# Substitutions in a minibinder against a plasmid maintenance system killer protein

The target is the plasmid maintenance system killer protein from Alphaproteobacteria, with the sequence: MALSCLLTRISHWAINLIMEVKFANDDLARICTDEAHKLGLPVAVIRAARKTLIKLEAATFESDLFNLGGLDYKVLKGNGNDTRQVRVNKQYRIQFTVVGEGTGAIATITFIGDPH

The starting design is a minibinder of 94 residues, with the sequence: NRVEPTPPSAVTPEFVRRKLREFGELVAEADRLGEEEDYRDPLHIAFNSLAHLFDLWQKAPPGSPEARAGIRDQAAAITYIETIAAARDELVAL

Folding the sequences together gives this model.
Amino acid sequence: MALSCLLTRISHWAINLIMEVKFANDDLARICTDEAHKLGLPVAVIRAARKTLIKLEAATFESDLFNLGGLDYKVLKGNGNDTRQVRVNKQYRIQFTVVGEGTGAIATITFIGDPH
Amino acid sequence: NRVEPTPPSAVTPEFVRRKLREFGELVAEADRLGEEEDYRDPLHIAFNSLAHLFDLWQKAPPGSPEARAGIRDQAAAITYIETIAAARDELVAL
């Protein structure tokens, strides 16, 4: 499912440069479509999550995400490939895994919600 | 198709330094005017990424695959920042 939040048109110029955002399943991919309400998230959270995803897509390097303080970018310790997390608001987070180093890494979104 | 792509052949240290100065001024103005975060944040991130690419390119061995990739990547990054700037109104409407 194509990401429609913002950078769909821009991304073809930077397809090997910026982080590619993918979704672990079709339900999560709805966040950037007119079916986002089917995720069961508050409208304000959907809007904020879309803005957060645009920020992820704008990064050339994963490390650049640490420079944007509103994201509260974290690598969560775990078993195997470490989950990354960014802040959507006080309660809500986006979690994702990253494959690849350098430019054009792939961020796969695994969770949009309240992990508490 | 709002923005002409920057060709790799245009990428010289002097050209990129000029672009970094211009984009740095654009970022500073966005901050001063209190522009919406939907425009400001992608602009900041993309600007910092170009600065990072330039630094890596300056350190790459001459003639290396890294140096050649750095030219292509900076050309793409400059086009991308200009596309963000041109798309300001769409970004703030989201």

The site on the target has a hydrophobic stretch formed by L7, I10, I18, I54 and A58, and a basic group of helical residues, R47, R50, K51 and K55. The target's A59, T60 and F61 lie in a loop and extend the surface, together with D64 and L68. In the starting design, helix 2 of the binder runs from the target's lysines to this loop, while helix 3 lies along the hydrophobic stretch.

All structures and binding outcomes described here are computed predictions, and none comes from an assay. Each mutant is made from the running best, initially the starting design, and is compared with it.

## D41E

The D41E mutant is predicted to associate with the target less readily than the running best. The binder's D41, in helix 2, forms a salt bridge with target K55 and rests against target L68. Glutamate keeps the charge but adds a methylene group, so the pairing may depend on the shorter reach of aspartate. The mutant has no reliable modelled pose to confirm this, and D41 is retained.

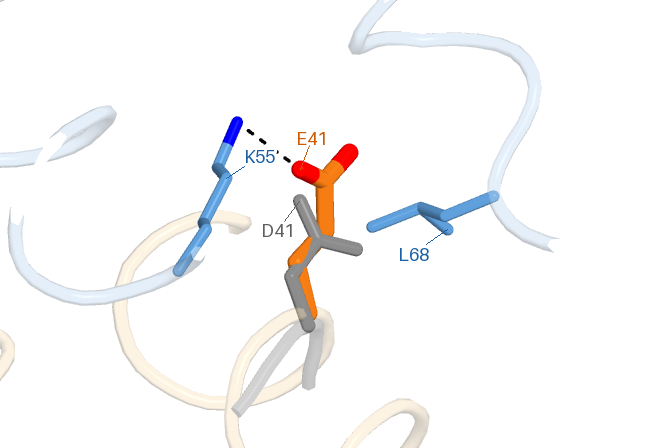
Close-up of D41E, with the old side chain in gray, the new one in orange, and target K55 and L68 in blue. Here and below, any dashes link polar atoms that lie close in one sampled model; the description keeps to bonds found in a majority of the models.

## D73K and Y80F

By the model's reckoning, the mutant carrying D73K and Y80F is a stronger binder than the running best. Both positions lie in helix 3. Where D73 touches target L17, K73 donates hydrogen bonds to the backbone of target I18 and T103. F80 keeps the tyrosine's contacts with target I18 and A58 and exchanges L7 for E57 as the binder shifts. Lysine's reach and the removal of a hydroxyl from a largely nonpolar site could each help, but their effects cannot be separated. Both substitutions are carried forward.

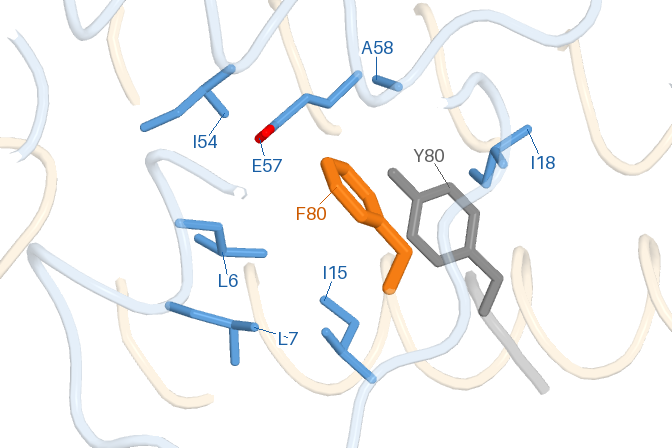
Close-up of Y80F among target residues including L7, I18, E57 and A58.

## I45A

The I45A mutant is expected to show far weaker binding than the running best. From helix 2, the binder's I45 nestles among target K55, A58, A59 and L68. The methyl group of alanine probably leaves much of that space empty, and the mutant cannot be placed on the target with confidence. I45 stays.

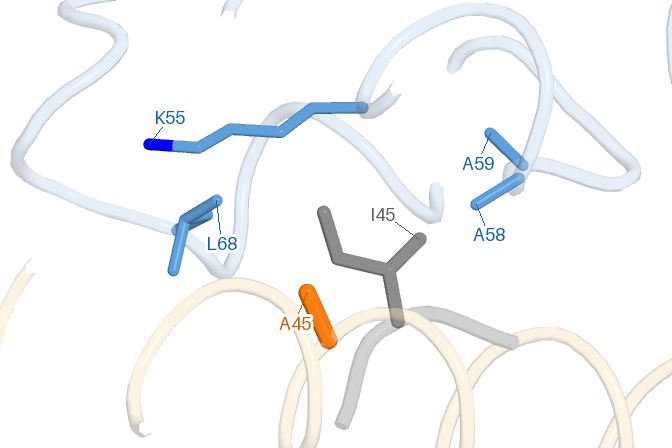
I45A laid onto the earlier design's pose, with target K55, A58, A59 and L68.

## L91D

When L91D is introduced into the running best, predicted binding is greatly weakened. L91, late in the binder's helix 3, only grazes target K51 and I54, yet its replacement leaves no dependable pose. Such light contacts hardly explain the loss, although a carboxylate may be costly to desolvate beside the target's hydrophobic stretch. The substitution is dropped.

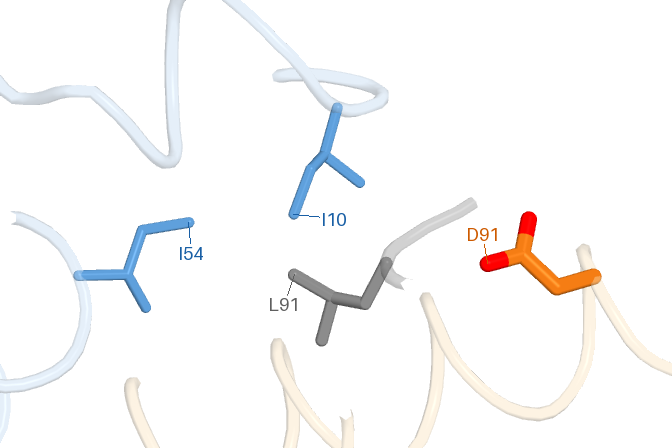
L91D laid onto the earlier design's pose, with target I10 and I54.

## S49Q and L94E

With S49Q and L94E together, computed affinity falls sharply. The binder's S49, in helix 2, hydrogen-bonds to target T60 and the backbone of A58, while its terminal L94 lies against target K51 and makes a backbone hydrogen bond to it. The model finds no convincing pose for the mutant. Glutamine may be too long for the serine's niche, or glutamate may forfeit the leucine's packing. Neither can be blamed alone, and neither is kept.

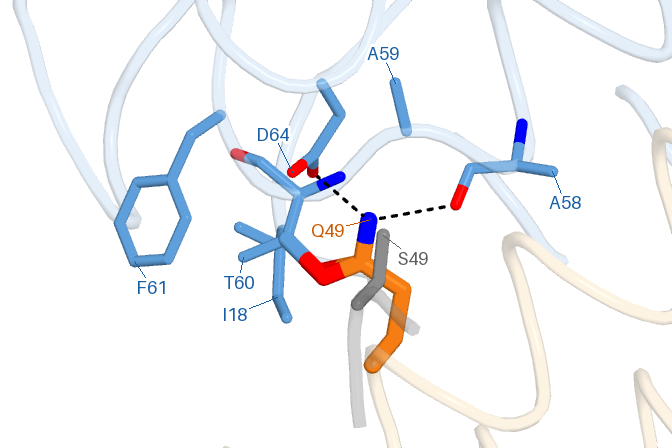
Close-up of S49Q with target residues including A58, A59, T60 and D64.

## D38E and T83V

The mutant combining D38E and T83V is predicted to lose affinity. In helix 2, E38 preserves the aspartate's salt bridge with target K51, and in helix 3, V83 touches target I10 where threonine touches L6. Elsewhere, binder L53 gains contact with target F61, while binder S49 loses its hydrogen bond to the backbone of target A58. These mixed changes point to no clear cause, and D38 and T83 remain.

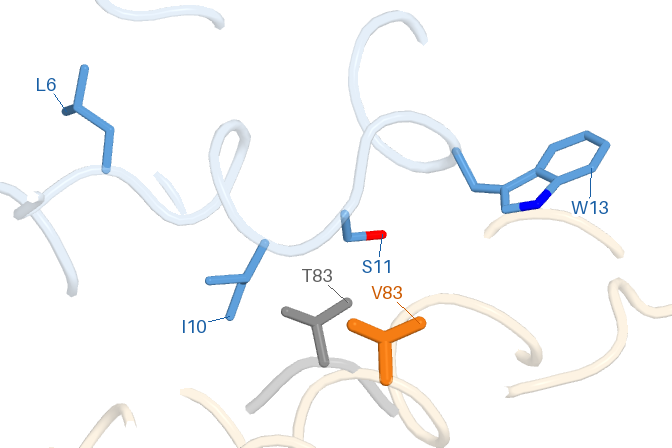
Close-up of T83V with target L6, I10, S11 and W13.

## E90A and L91F

The mutant with E90A and L91F, both in helix 3, is modelled as associating more readily than the running best. Position 90 makes no steady contact as either residue. F91, however, lies against target L6, I10 and I54, whereas leucine only brushes K51 and I54. The backbones of binder V92 and L94 also gain hydrogen bonds to target K51 and R50, respectively. Fuller coverage of the hydrophobic stretch by the ring is a plausible reason, though alanine may contribute by favoring the helix. Both substitutions enter the running best.

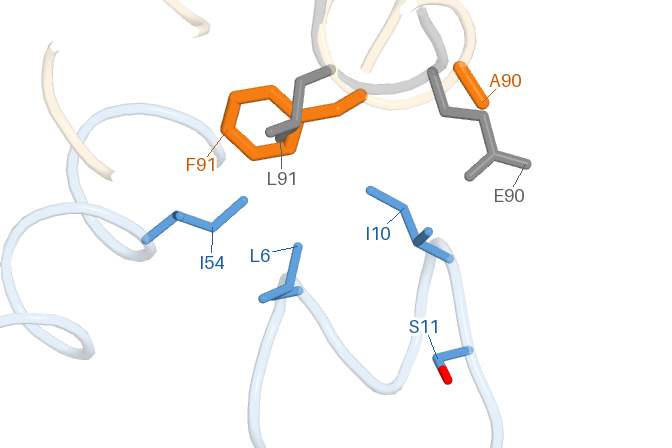
Close-up of L91F and E90A with target L6, I10, S11 and I54.

## H52R and R72E

The model rates the mutant carrying H52R and R72E about as good a binder as the running best. In helix 2, H52 has only a marginal contact with target F61, whereas R52 packs against it and forms a salt bridge with target D64. In helix 3, E72 hydrogen-bonds to target N16, which R72 simply touches. Binder V92 and L94 lose contacts, however, which may offset these gains. Neither substitution is adopted.

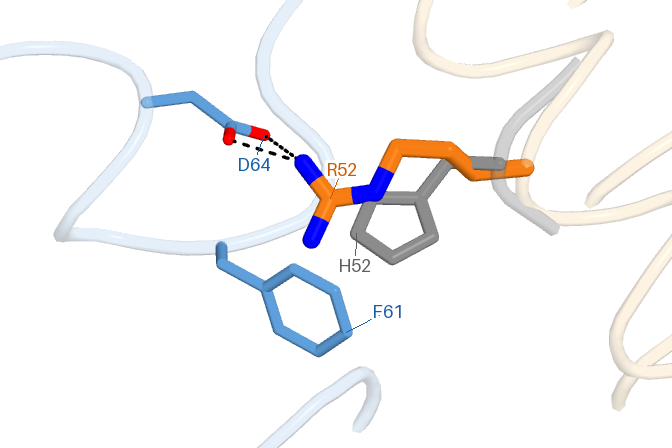
Close-up of H52R with target F61 and D64.

## A87N

The A87N mutant is expected to show stronger binding than the running best. In helix 3, A87 scarcely reaches target I10, but the larger asparagine settles against it. Other contacts rearrange, with binder F80 and T83 leaving target L6 for L7 and I15, respectively. No new hydrogen bond appears, so the benefit probably comes from a closer fit. N87 is carried forward.

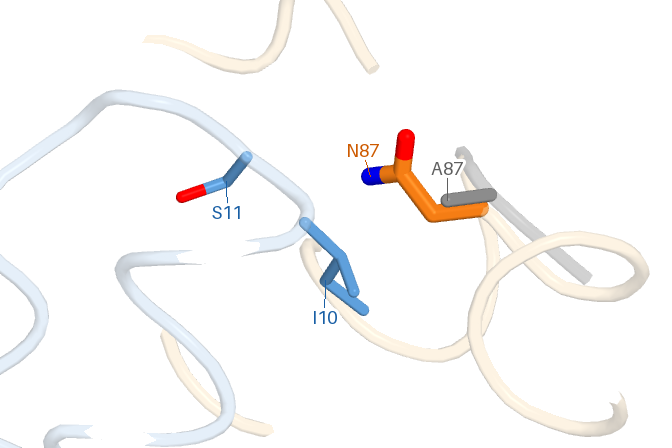
Close-up of A87N with target I10 and S11.

## F80R

Introducing F80R into the running best severely weakens modelled binding. The binder's F80 sits among target L7, I18, I54, E57 and A58. Arginine keeps I18 and A58 and adds hydrogen bonds to target T60 and the A58 backbone, but the remaining packing is lost and the binder moves. The new bonds apparently cannot repay the loss of a ring from this largely nonpolar surface. F80 is retained.

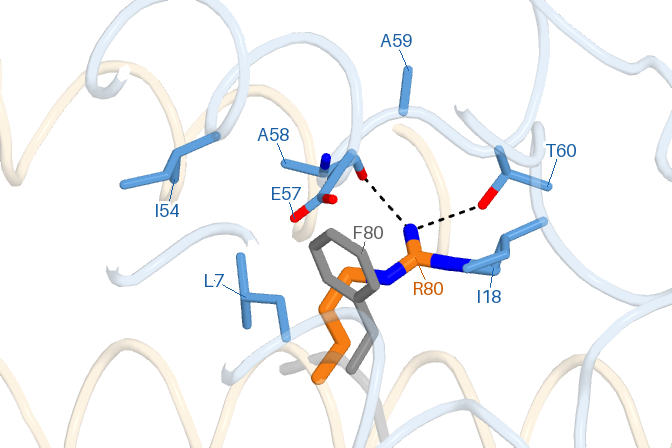
Close-up of F80R with target residues including L7, I18, I54, A58 and T60.

## A46W

Predicted affinity drops steeply with A46W. The binder's A46, in helix 2, lies just within reach of target I18 and A58, and the tryptophan mutant yields no trustworthy pose. A light contact need not mean spare room: binder F80 already touches the same residues, and an indole would probably crowd them. A46 stays.

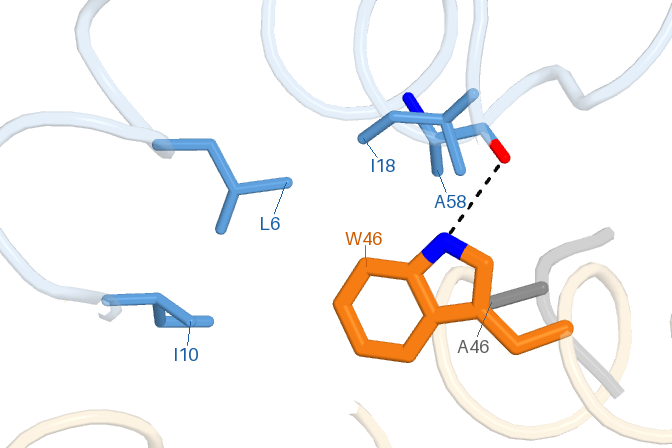
Close-up of A46W with target L6, I10, I18 and A58.

## E37G and A93L

The mutant combining E37G and A93L loses much of its computed affinity. E37 has no steady contact and G37 only skims target K55, while L93 adds a faint contact with target K51 to the one alanine makes with R47. These contacts do not explain the loss. Glycine may destabilize helix 2, but an effect of leucine in helix 3 cannot be excluded. Both are discarded.

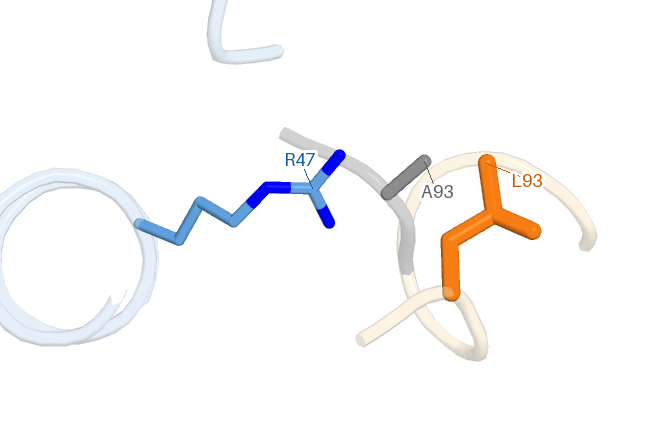
A93L beside target R47, with the old binder laid onto the new pose.

## D38N

The D38N mutant is predicted to associate far less readily than the running best. Asparagine still touches target K51, but the aspartate's salt bridge disappears and the binder shifts on the target. Because the two side chains are nearly the same size, the result suggests that negative charge is what matters opposite the target's lysines. D38 is kept.

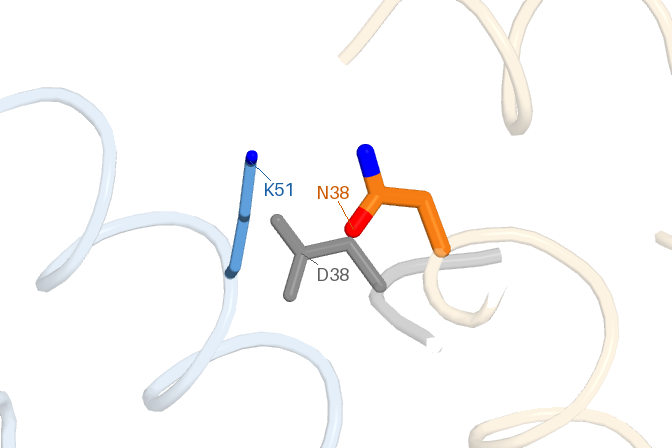
Close-up of D38N with target K51.

## F80S

By the model's estimate, the F80S mutant is a much weaker binder than the running best. Serine maintains none of the ring's contacts with target L7, I18, I54, E57 and A58, and the pose changes. Read alongside F80R, this implies that the position needs both bulk and nonpolar character. F80 remains.

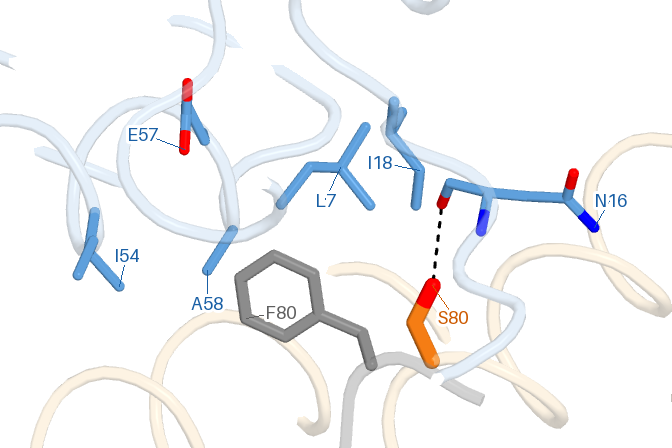
Close-up of F80S with target residues including L7, I18, I54 and A58.

## P42V

The P42V mutant is expected to bind more strongly than the running best. In helix 2, P42 contacts target I54, and valine extends this contact to K55. Nearby, binder E36 gains a salt bridge with target K51 and binder D38 gains one with target K55, although binder P5 and S49 lose contacts. Replacing proline restores a backbone amide hydrogen and may let this segment present its acidic groups more favorably. V42 is carried forward.

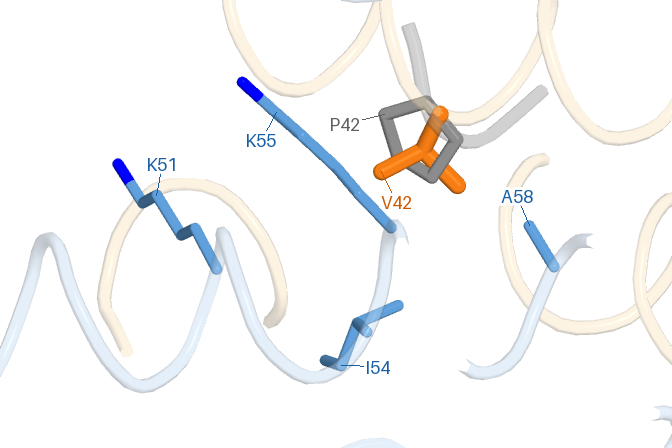
Close-up of P42V with target K51, I54, K55 and A58.

## D38Y and A93E

When D38Y and A93E are introduced, predicted binding is greatly weakened. Y38 spreads over target K51, I54 and K55 but lacks the aspartate's salt bridge with K55, and E93 loses alanine's faint contact with target R47. The loss of charge at position 38 is a likely cause, in keeping with D38N, though A93E may share responsibility. Neither is kept.

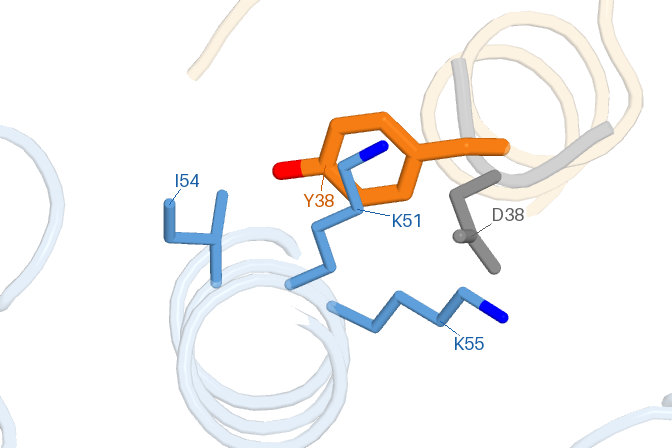
Close-up of D38Y with target K51, I54 and K55.

## I84M

Computed affinity stays about level with I84M. The binder's I84, in helix 3, rests on target L7, whereas methionine makes only glancing contact with target L7 and I54. The position seems to tolerate either hydrophobic shape, and the running best keeps I84.

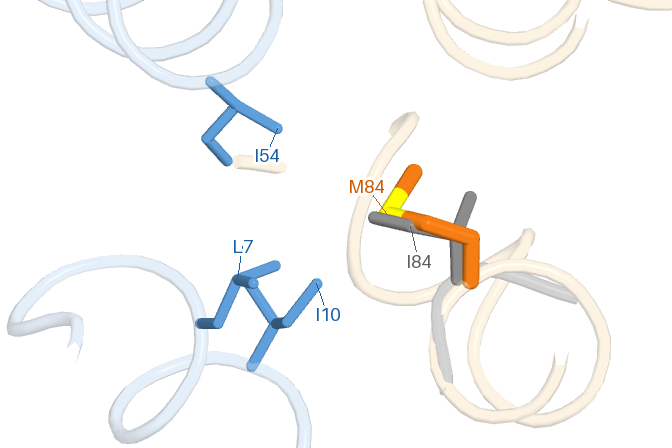
Close-up of I84M with target L7, I10 and I54.

## The design with P42V, D73K, Y80F, A87N, E90A and L91F

The best design of the series has a confidently modelled interface and is predicted to bind far better than the start. Its sequence is: NRVEPTPPSAVTPEFVRRKLREFGELVAEADRLGEEEDYRDVLHIAFNSLAHLFDLWQKAPPGSPEARAGIRKQAAAITFIETIAANRDAFVAL

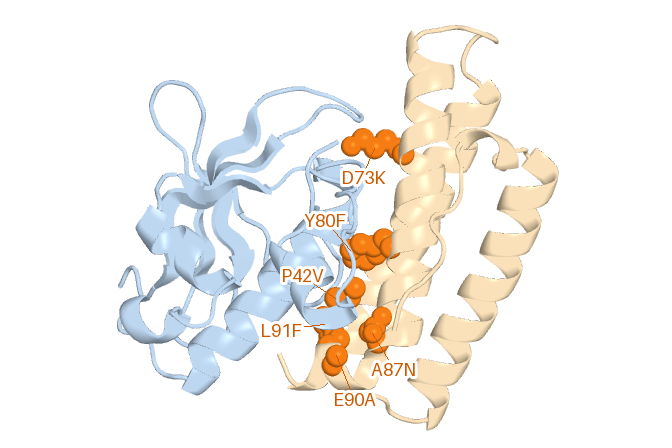
The whole final complex, with the target in pale blue, the binder in pale orange, and the side chains that differ from the start as orange spheres.

## What the predictions favor

Opposite target K51 and K55, the predictions favor acidic side chains. Binder E36 pairs with K51, and D38 and D41 pair with K55. Charge appears essential at position 38, and aspartate is preferred to the longer glutamate at position 41. Beside them, valine serves better than proline at position 42.

The nonpolar part of the interface appears to rest on large hydrophobic residues: binder I45 against target A58, A59 and L68, binder F80 among target L7, I18, I54 and A58, and binder F91 over target I10 and I54. Asparagine at position 87 fits against target I10 better than alanine. Around this core, binder S49 and H52 hydrogen-bond to target D64, and binder K73 reaches the backbone of target I18 and T103, although these positions are varied only in paired substitutions and their separate contributions are uncertain.

The predictions disfavor small side chains at binder positions 45 and 80, arginine at 80, aspartate at 91, great bulk at 46 and a neutral residue at 38. They also caution against judging a substitution by its added polar bonds, which bring no predicted gain in the mutants where arginine forms them while hydrophobic packing is lost.